# Substitutions in a minibinder against an archaeal glutamine amidotransferase domain

The target is a glutamine amidotransferase domain-containing protein from Archaea.

Target sequence: MKNPIVLLIDMCKEDLHSLEFVRPIEEILIKEGRKYFVKKCSEIDDASLKKCSCVIISGTSLMDEDYLNYKDRFLFLKNFKKPVLGICAGMQIIAMIFSGKLAKSQEIGPQRIFFKRKFLGLEGDINVYSLHNYSVKNIKSFEVFAESEKSIQAFKHRDREIYGVMFHPESRNKKLIANFLK

Starting binder sequence: NEEIEEISEEYEELMELAEKYLHDEEKKVDIIAALKELLAKARKYPDDDELSDYRILITYAVDRLKNN

A model of the two together, with the target as the first chain:
Amino acid sequence: MKNPIVLLIDMCKEDLHSLEFVRPIEEILIKEGRKYFVKKCSEIDDASLKKCSCVIISGTSLMDEDYLNYKDRFLFLKNFKKPVLGICAGMQIIAMIFSGKLAKSQEIGPQRIFFKRKFLGLEGDINVYSLHNYSVKNIKSFEVFAESEKSIQAFKHRDREIYGVMFHPESRNKKLIANFLK
Amino acid sequence: NEEIEEISEEYEELMELAEKYLHDEEKKVDIIAALKELLAKARKYPDDDELSDYRILITYAVDRLKNN
């Protein structure tokens, strides 16, 4: 693709949530000189998927679970060959599309997690910011790169460039997103 | 930076008020408005890690106040 374009999928129900969970990702894309366009998770269509070179799926606020109503809009992931990064809610959706399940597991706040191997530029002890009500289970299609005591925190699909993180790199660890774009 | 320090001080005050008045319908309205104004100030410093953390927590506090 001559001018690669990022599809940024907005998982947020409310505009305030988009300002806090999507806008920081847009700012990173602009800083990296990347063209992009934004679609709500309810509005994903084949034309958008065909045009983009990669996909970033945002997180959202802790009390916003509206994205779970749109899981079927992500069925394209089963046959999608372009890179994908899912953040928090995005990681949860990725897991479910590949036969994983959600389990209740709340983490709120800063924590240190250990990356046992290099993951999008992160390695070793990394300070992250968690804001989630769920962990993911039954993720056999994915290799786990980091865990907290309560949840899987980072994974990559064994055969594709599909990445998920449960923490929020758009607030802390923005390098992860920049490295995904390289 | 003096503005970052001022934001941090206001954060501590408003988060205490948000918890204290979580169920007070009249106080909630003013606290929500103040929290949204604080978010707008904090957005000016997107590379500051502590303010980025505060923005997440403020957003959660606004949601809690609206839903209680």

All structures, and all verdicts on whether a substitution helps, harms or spares binding, come from computation rather than measurement.

## 1. E50D, D53F and T59V

The first mutant alters the binder's third helix. In the starting design, Glu50 has no stable partner, Asp53 rests against target Tyr129 and pairs with target Arg172, and Thr59 only grazes target His17, Glu20, Phe21 and Ser61.

Predicted affinity rises, and the mutant becomes the incumbent, the design on which further substitutions are made. Binder Asp50 now supplies the salt bridge to Arg172 and hydrogen-bonds to Tyr129. Phe53 lies against target Gly109, Tyr129 and Ser130, and Val59 meets target Leu16 and Glu20, while binder Ile56 leaves Tyr129. The combination probably buries more nonpolar surface without sacrificing the charge pair, though no single substitution can be credited.

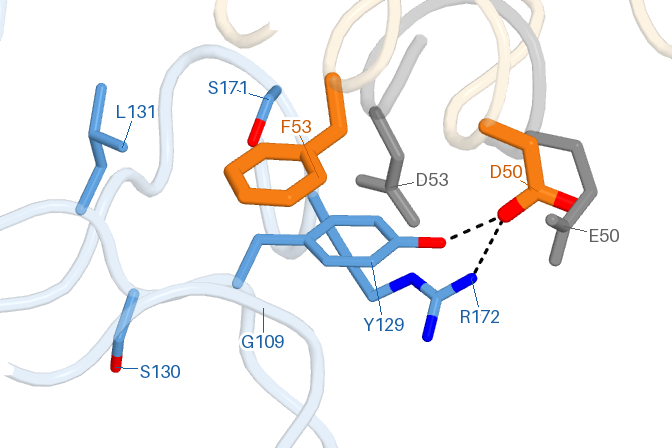
D53F and E50D, with old side chains in gray, new ones in orange and target residues, including Gly109, Tyr129, Ser130 and Arg172, in blue. These views use one predicted model apiece and draw its polar contacts as dashes; some don't hold up in repeat predictions, and the text doesn't count them.

## 2. P46H, F53Q and D63M

Pro46, in a binder loop, makes a backbone hydrogen bond to target Lys174, and Phe53 covers the patch around target Tyr129. Binder Asp63 hydrogen-bonds to the target's His17 and Ser61, touches its Met63 and sits near its similarly charged Glu14.

This mutant is far less likely to bind, by the model, and is discarded. It cannot be placed reliably on the target, so its contacts are unknown. Removing an aromatic ring together with a polar anchor is a plausible cause.

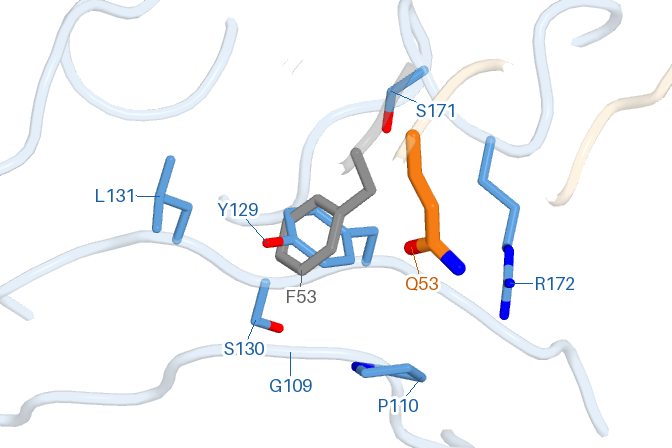
F53Q, shown with target Gly109, Pro110, Tyr129, Ser130 and Leu131.

## 3. R55L, I56V and L57F

These residues are consecutive in the binder's third helix. Arg55 forms a salt bridge with target Glu20, Ile56 leans on target Phe21 and Leu131, and Leu57 has marginal contact with target Ile108 and Leu131.

Predicted affinity falls sharply, and the incumbent stands. No dependable bound structure emerges to explain the result, although the loss of the charge facing Glu20 may contribute.

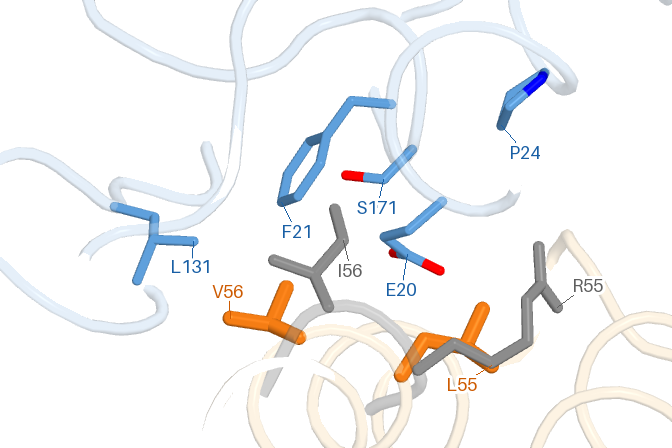
I56V and R55L, shown with target Glu20, Phe21, Pro24 and Leu131.

## 4. L57M

Binder Leu57, which only brushes target Ile108 and Leu131, is replaced by methionine.

The substitution is predicted to strengthen binding and is carried forward. Met57 settles against Ile108, probably because its unbranched, flexible chain reaches farther than leucine. Elsewhere, binder Asp47 pairs with target Lys174, and binder Asp49 gains a backbone hydrogen bond with target Tyr129. Binder Phe53 trades target Ser130 for Pro110, and binder Asp63 is no longer close to target Glu14, so part of the benefit may be indirect.

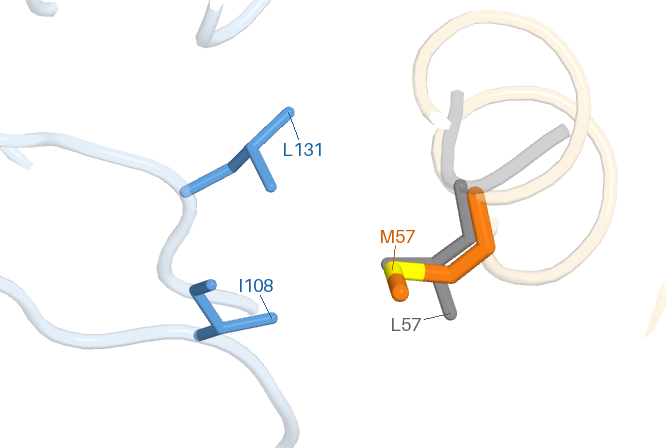
L57M beside target Ile108 and Leu131.

## 5. I56K

Binder Ile56 makes hydrophobic contact with target Phe21 and Leu131. Lysine puts a longer, positively charged side chain in its place.

Predicted affinity rises markedly, making this mutant the incumbent. Lys56 keeps those contacts and extends to the target's Glu20, His168 and Glu170. It forms a salt bridge with Glu170 and hydrogen-bonds to target Ser171 and the Glu20 backbone. The site appears to combine a nonpolar wall, suited to lysine's methylene groups, with oxygen atoms that can receive its amine and that isoleucine cannot use.

Nearby, binder Asp47 switches from target Lys174 to Lys31, while binder Asp49 picks up Lys174 and Ser171. The backbone hydrogen bonds from binder Pro46 and Asp49 to the target disappear.

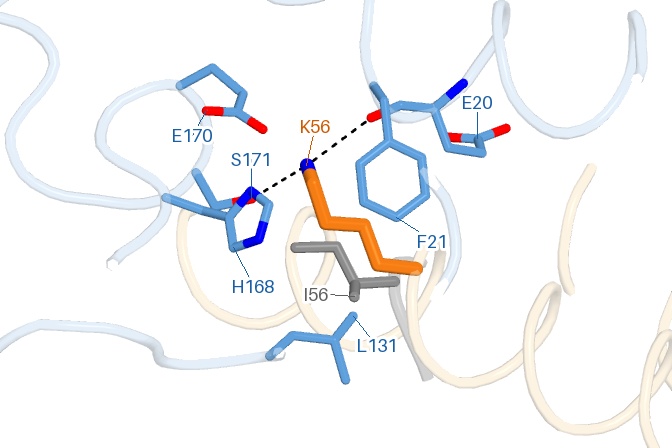
I56K among target Glu20, Phe21, Leu131, His168, Glu170 and Ser171.

## 6. L39N

Leu39, on the binder's second helix, rests against target Glu20 and is changed to asparagine.

Predicted affinity is essentially unchanged, so the incumbent keeps leucine. Asn39 hydrogen-bonds to Glu20, while binder Arg43 loses touch with target Leu19. The new polar interaction may roughly offset the lost packing.

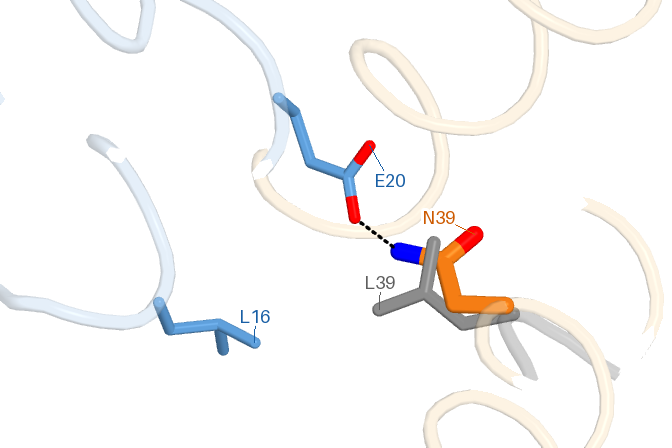
L39N beside target Leu16 and Glu20.

## 7. D49T, F53H and K56G

Binder Asp49 touches target Ser171 and pairs with target Arg172 and Lys174. Phe53 now lies against target Gly109, Tyr129 and Leu131, and Lys56 fills the site around target Glu170.

Together, the substitutions are predicted to weaken binding greatly, and none is kept. Thr49 still touches Arg172 and makes a backbone hydrogen bond with it, but has no salt bridges. His53 engages only Tyr129, hydrogen-bonding to it as binder Asp50 ceases to, and Gly56 scarcely reaches the target. Lost charge pairs and an emptied site probably both matter, and glycine may also destabilize the helix.

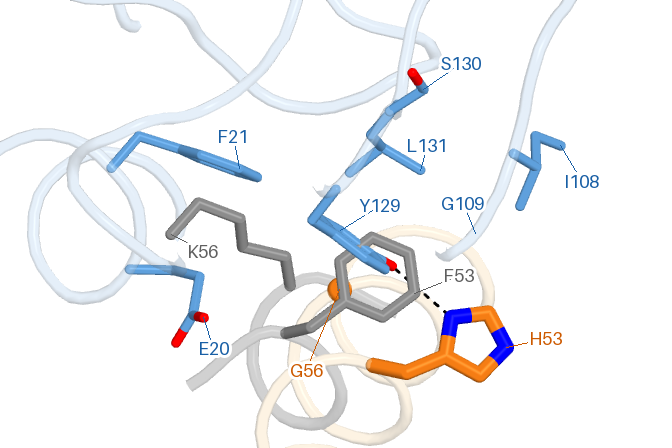
K56G and F53H, shown with target Glu20, Phe21, Gly109, Tyr129 and Leu131.

## 8. Y60V

Tyr60, on the binder's third helix, lies against Leu62 and Met63 in a target loop. Valine replaces its ring with a small, branched group.

By the model, the mutant is about as likely to bind as the incumbent, which is retained. Val60 keeps Leu62 and exchanges Met63 for target Leu131, while binder Arg43 comes near the like charge of target Arg23. The ring seems to add little.

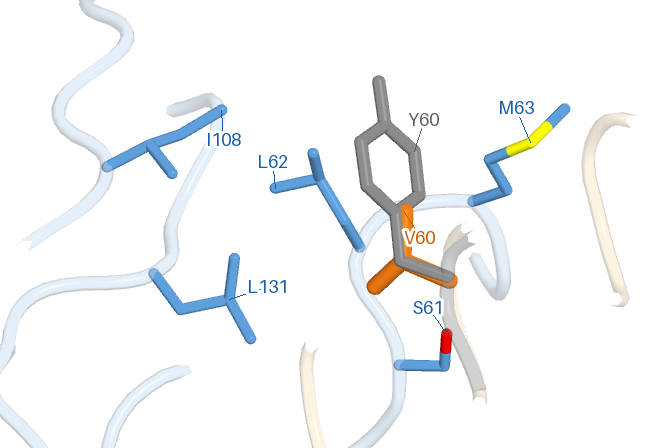
Y60V near target Leu62, Met63, Ile108 and Leu131.

## 9. Y60D

The same binder tyrosine, next to target Leu62 and Met63, now becomes a negatively charged aspartate.

Predicted affinity again holds steady, and Tyr60 stays. Asp60 touches Leu62 but not Met63. Since aromatic, aliphatic and acidic side chains fare alike, this position probably bears little of the load.

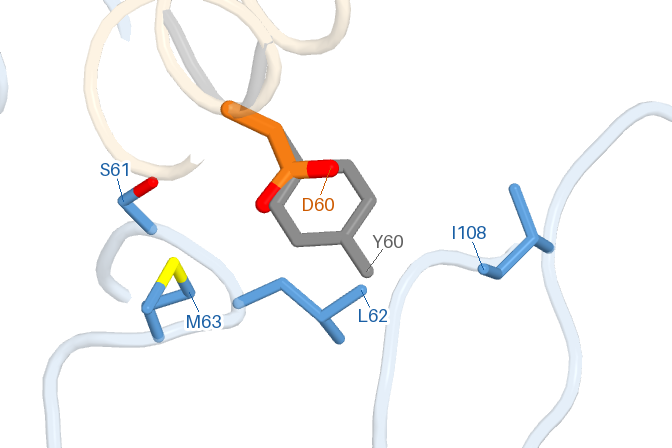
Y60D near target Ser61, Leu62, Met63 and Ile108.

## 10. F53A, R55A and K56R

In the incumbent, Phe53 spans target Gly109, Tyr129 and Leu131, Arg55 pairs with target Glu20, and Lys56 bonds to target Glu170, Ser171 and the Glu20 backbone.

Predicted affinity falls steeply, and the mutant is set aside. Ala53 reaches only Tyr129, Ala55 hardly meets Glu20, and binder Asp49 loses target Ser171 and Lys174. Arg56 preserves the salt bridge and backbone bond, and hydrogen-bonds to target His168 in place of Ser171. The truncations to alanine are a likely cause, but the effect of arginine cannot be separated from theirs.

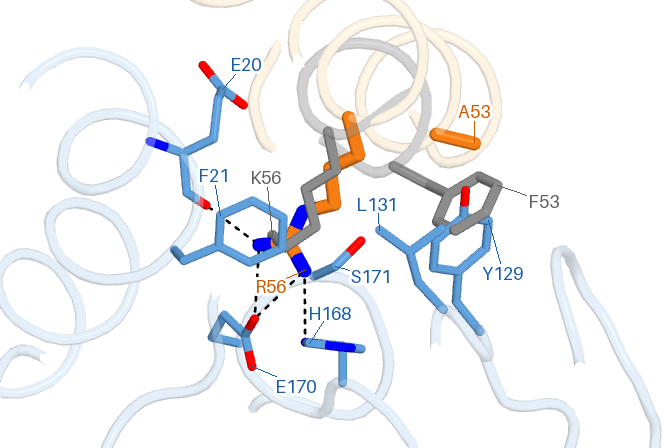
K56R and F53A, shown with target Glu20, Tyr129, His168, Glu170 and Ser171.

## 11. N67D

Asn67, near the binder's C terminus, touches target Met63. Aspartate has a similar shape but carries a charge.

The substitution has no appreciable effect on predicted binding and is not adopted. Asp67 makes the same contact and finds no charged partner, which may explain the tolerance.

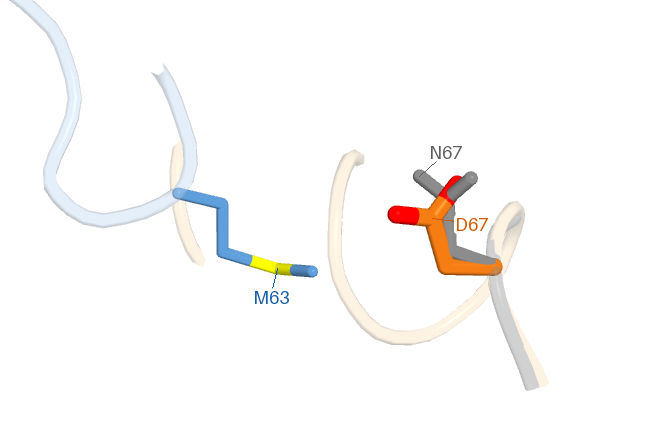
N67D beside target Met63.

## 12. R55T

Binder Arg55 lies along target Glu20 and forms a salt bridge with it. Threonine is shorter and neutral.

The mutant is less likely to bind, by the model, so arginine remains. Thr55 hydrogen-bonds to Glu20, apparently a poor replacement for the charge pair. Binder Pro46 regains its bond to target Lys174, but binder Asp47 and Asp49 lose their salt bridges to target Lys31 and Lys174, respectively. The result suggests that losing Arg55 also contributes in mutants 3 and 10.

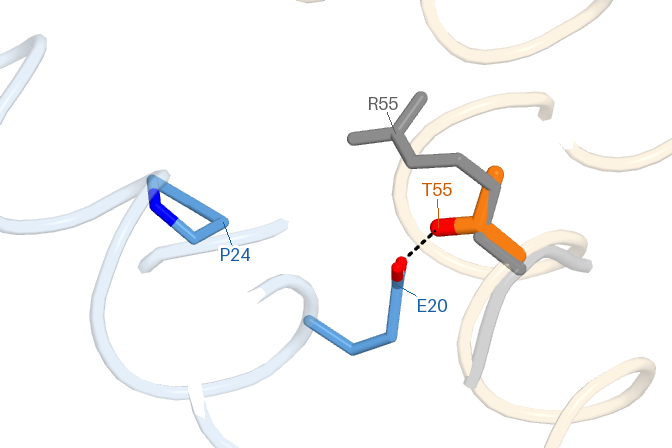
R55T beside target Glu20 and Pro24.

## 13. A40E, F53D and K56L

Ala40, on the binder's second helix, makes no lasting contact with the target. Phe53 covers the patch around target Tyr129, and Lys56 reaches past target Phe21 to Glu170.

This combination is predicted to weaken binding severely and is dropped. Glu40 likewise finds no partner. Asp53 touches Tyr129 and pairs with target Arg172, but binder Asp49 loses its own bridge to that arginine. Leu56 contacts target Phe21, Tyr129 and Ser171 without any of lysine's polar bonds. Their absence probably hurts, consistent with lysine's advantage over isoleucine, and losing the ring may add to the cost.

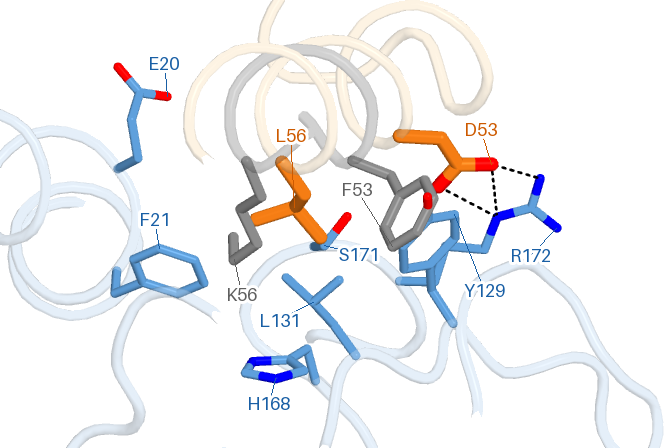
K56L and F53D, shown with target Phe21, Tyr129, Ser171 and Arg172.

## 14. S52G, F53E and K56Q

Binder Ser52 hydrogen-bonds to target Ser171. It is replaced along with Phe53, which adjoins target Gly109, Tyr129 and Leu131, and Lys56, the partner of target Glu170.

Predicted affinity falls, leaving the incumbent in place. Gly52 has little contact with Ser171. Glu53 stays against Tyr129 and pairs with target Arg172, while binder Asp50 loses its hydrogen bond to Tyr129. Gln56 hydrogen-bonds to Glu170 and the backbone of target Glu20, without a salt bridge. This partial imitation of lysine may soften the fall, although mutant 10 shows that polar bonds here cannot guarantee a mild outcome.

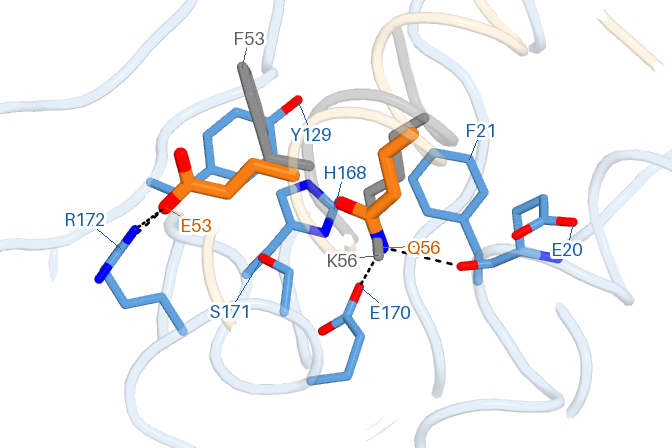
K56Q and F53E, shown with target Glu20, Tyr129, Glu170 and Arg172.

## 15. R43Y

Arg43, on the binder's second helix, touches target Leu19 and forms a salt bridge with target Glu20. It is changed to tyrosine.

Predicted binding stays about level, and the incumbent is kept. Tyr43 instead lies against target Arg23 and Glu27, hydrogen-bonding to the latter, while binder Arg55 ends up near the positive Arg23. The new contacts may compensate for the lost bridge.

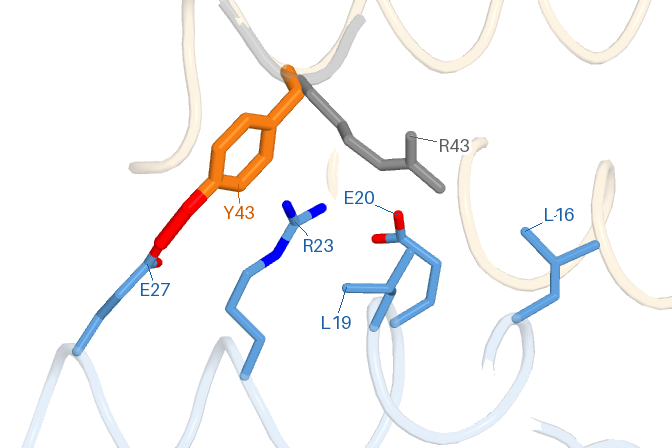
R43Y near target Leu19, Glu20, Arg23 and Glu27.

## Final design and target preferences

Mutant 5 is the best design overall, carrying E50D, D53F, I56K, L57M and T59V. By the model, it is far more likely to bind than the starting design, and its interface is predicted with confidence.

Final binder sequence: NEEIEEISEEYEELMELAEKYLHDEEKKVDIIAALKELLAKARKYPDDDDLSFYRKMIVYAVDRLKNN

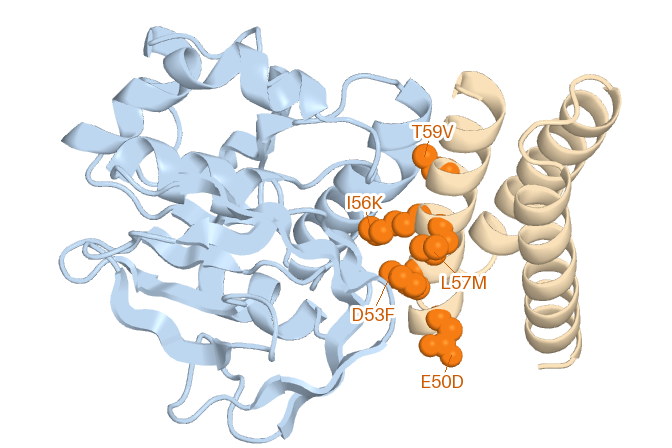
The whole final complex, with the target in pale blue, the binder in pale orange and side chains that differ from the start as orange spheres.

The predictions favor an interface carried by the binder's third helix. Single substitutions give the clearest support to lysine at 56, which passes target Phe21 and Leu131 to reach Glu170, to arginine at 55 opposite target Glu20, and to methionine at 57 against target Ile108.

Evidence from combined substitutions is less direct. It favors phenylalanine at binder position 53 against target Tyr129, valine at 59 near target Leu16, aspartates at 49 and 50 facing target Arg172, and aspartate at 63 bonded to target His17 and Ser61. Binder positions 39, 43, 60 and 67 touch the target but tolerate the replacements tried.

The predictions argue against a short, neutral residue at binder position 55, against a purely nonpolar residue at 56, and against giving up the ring at 53 together with the polar anchors along the same helix.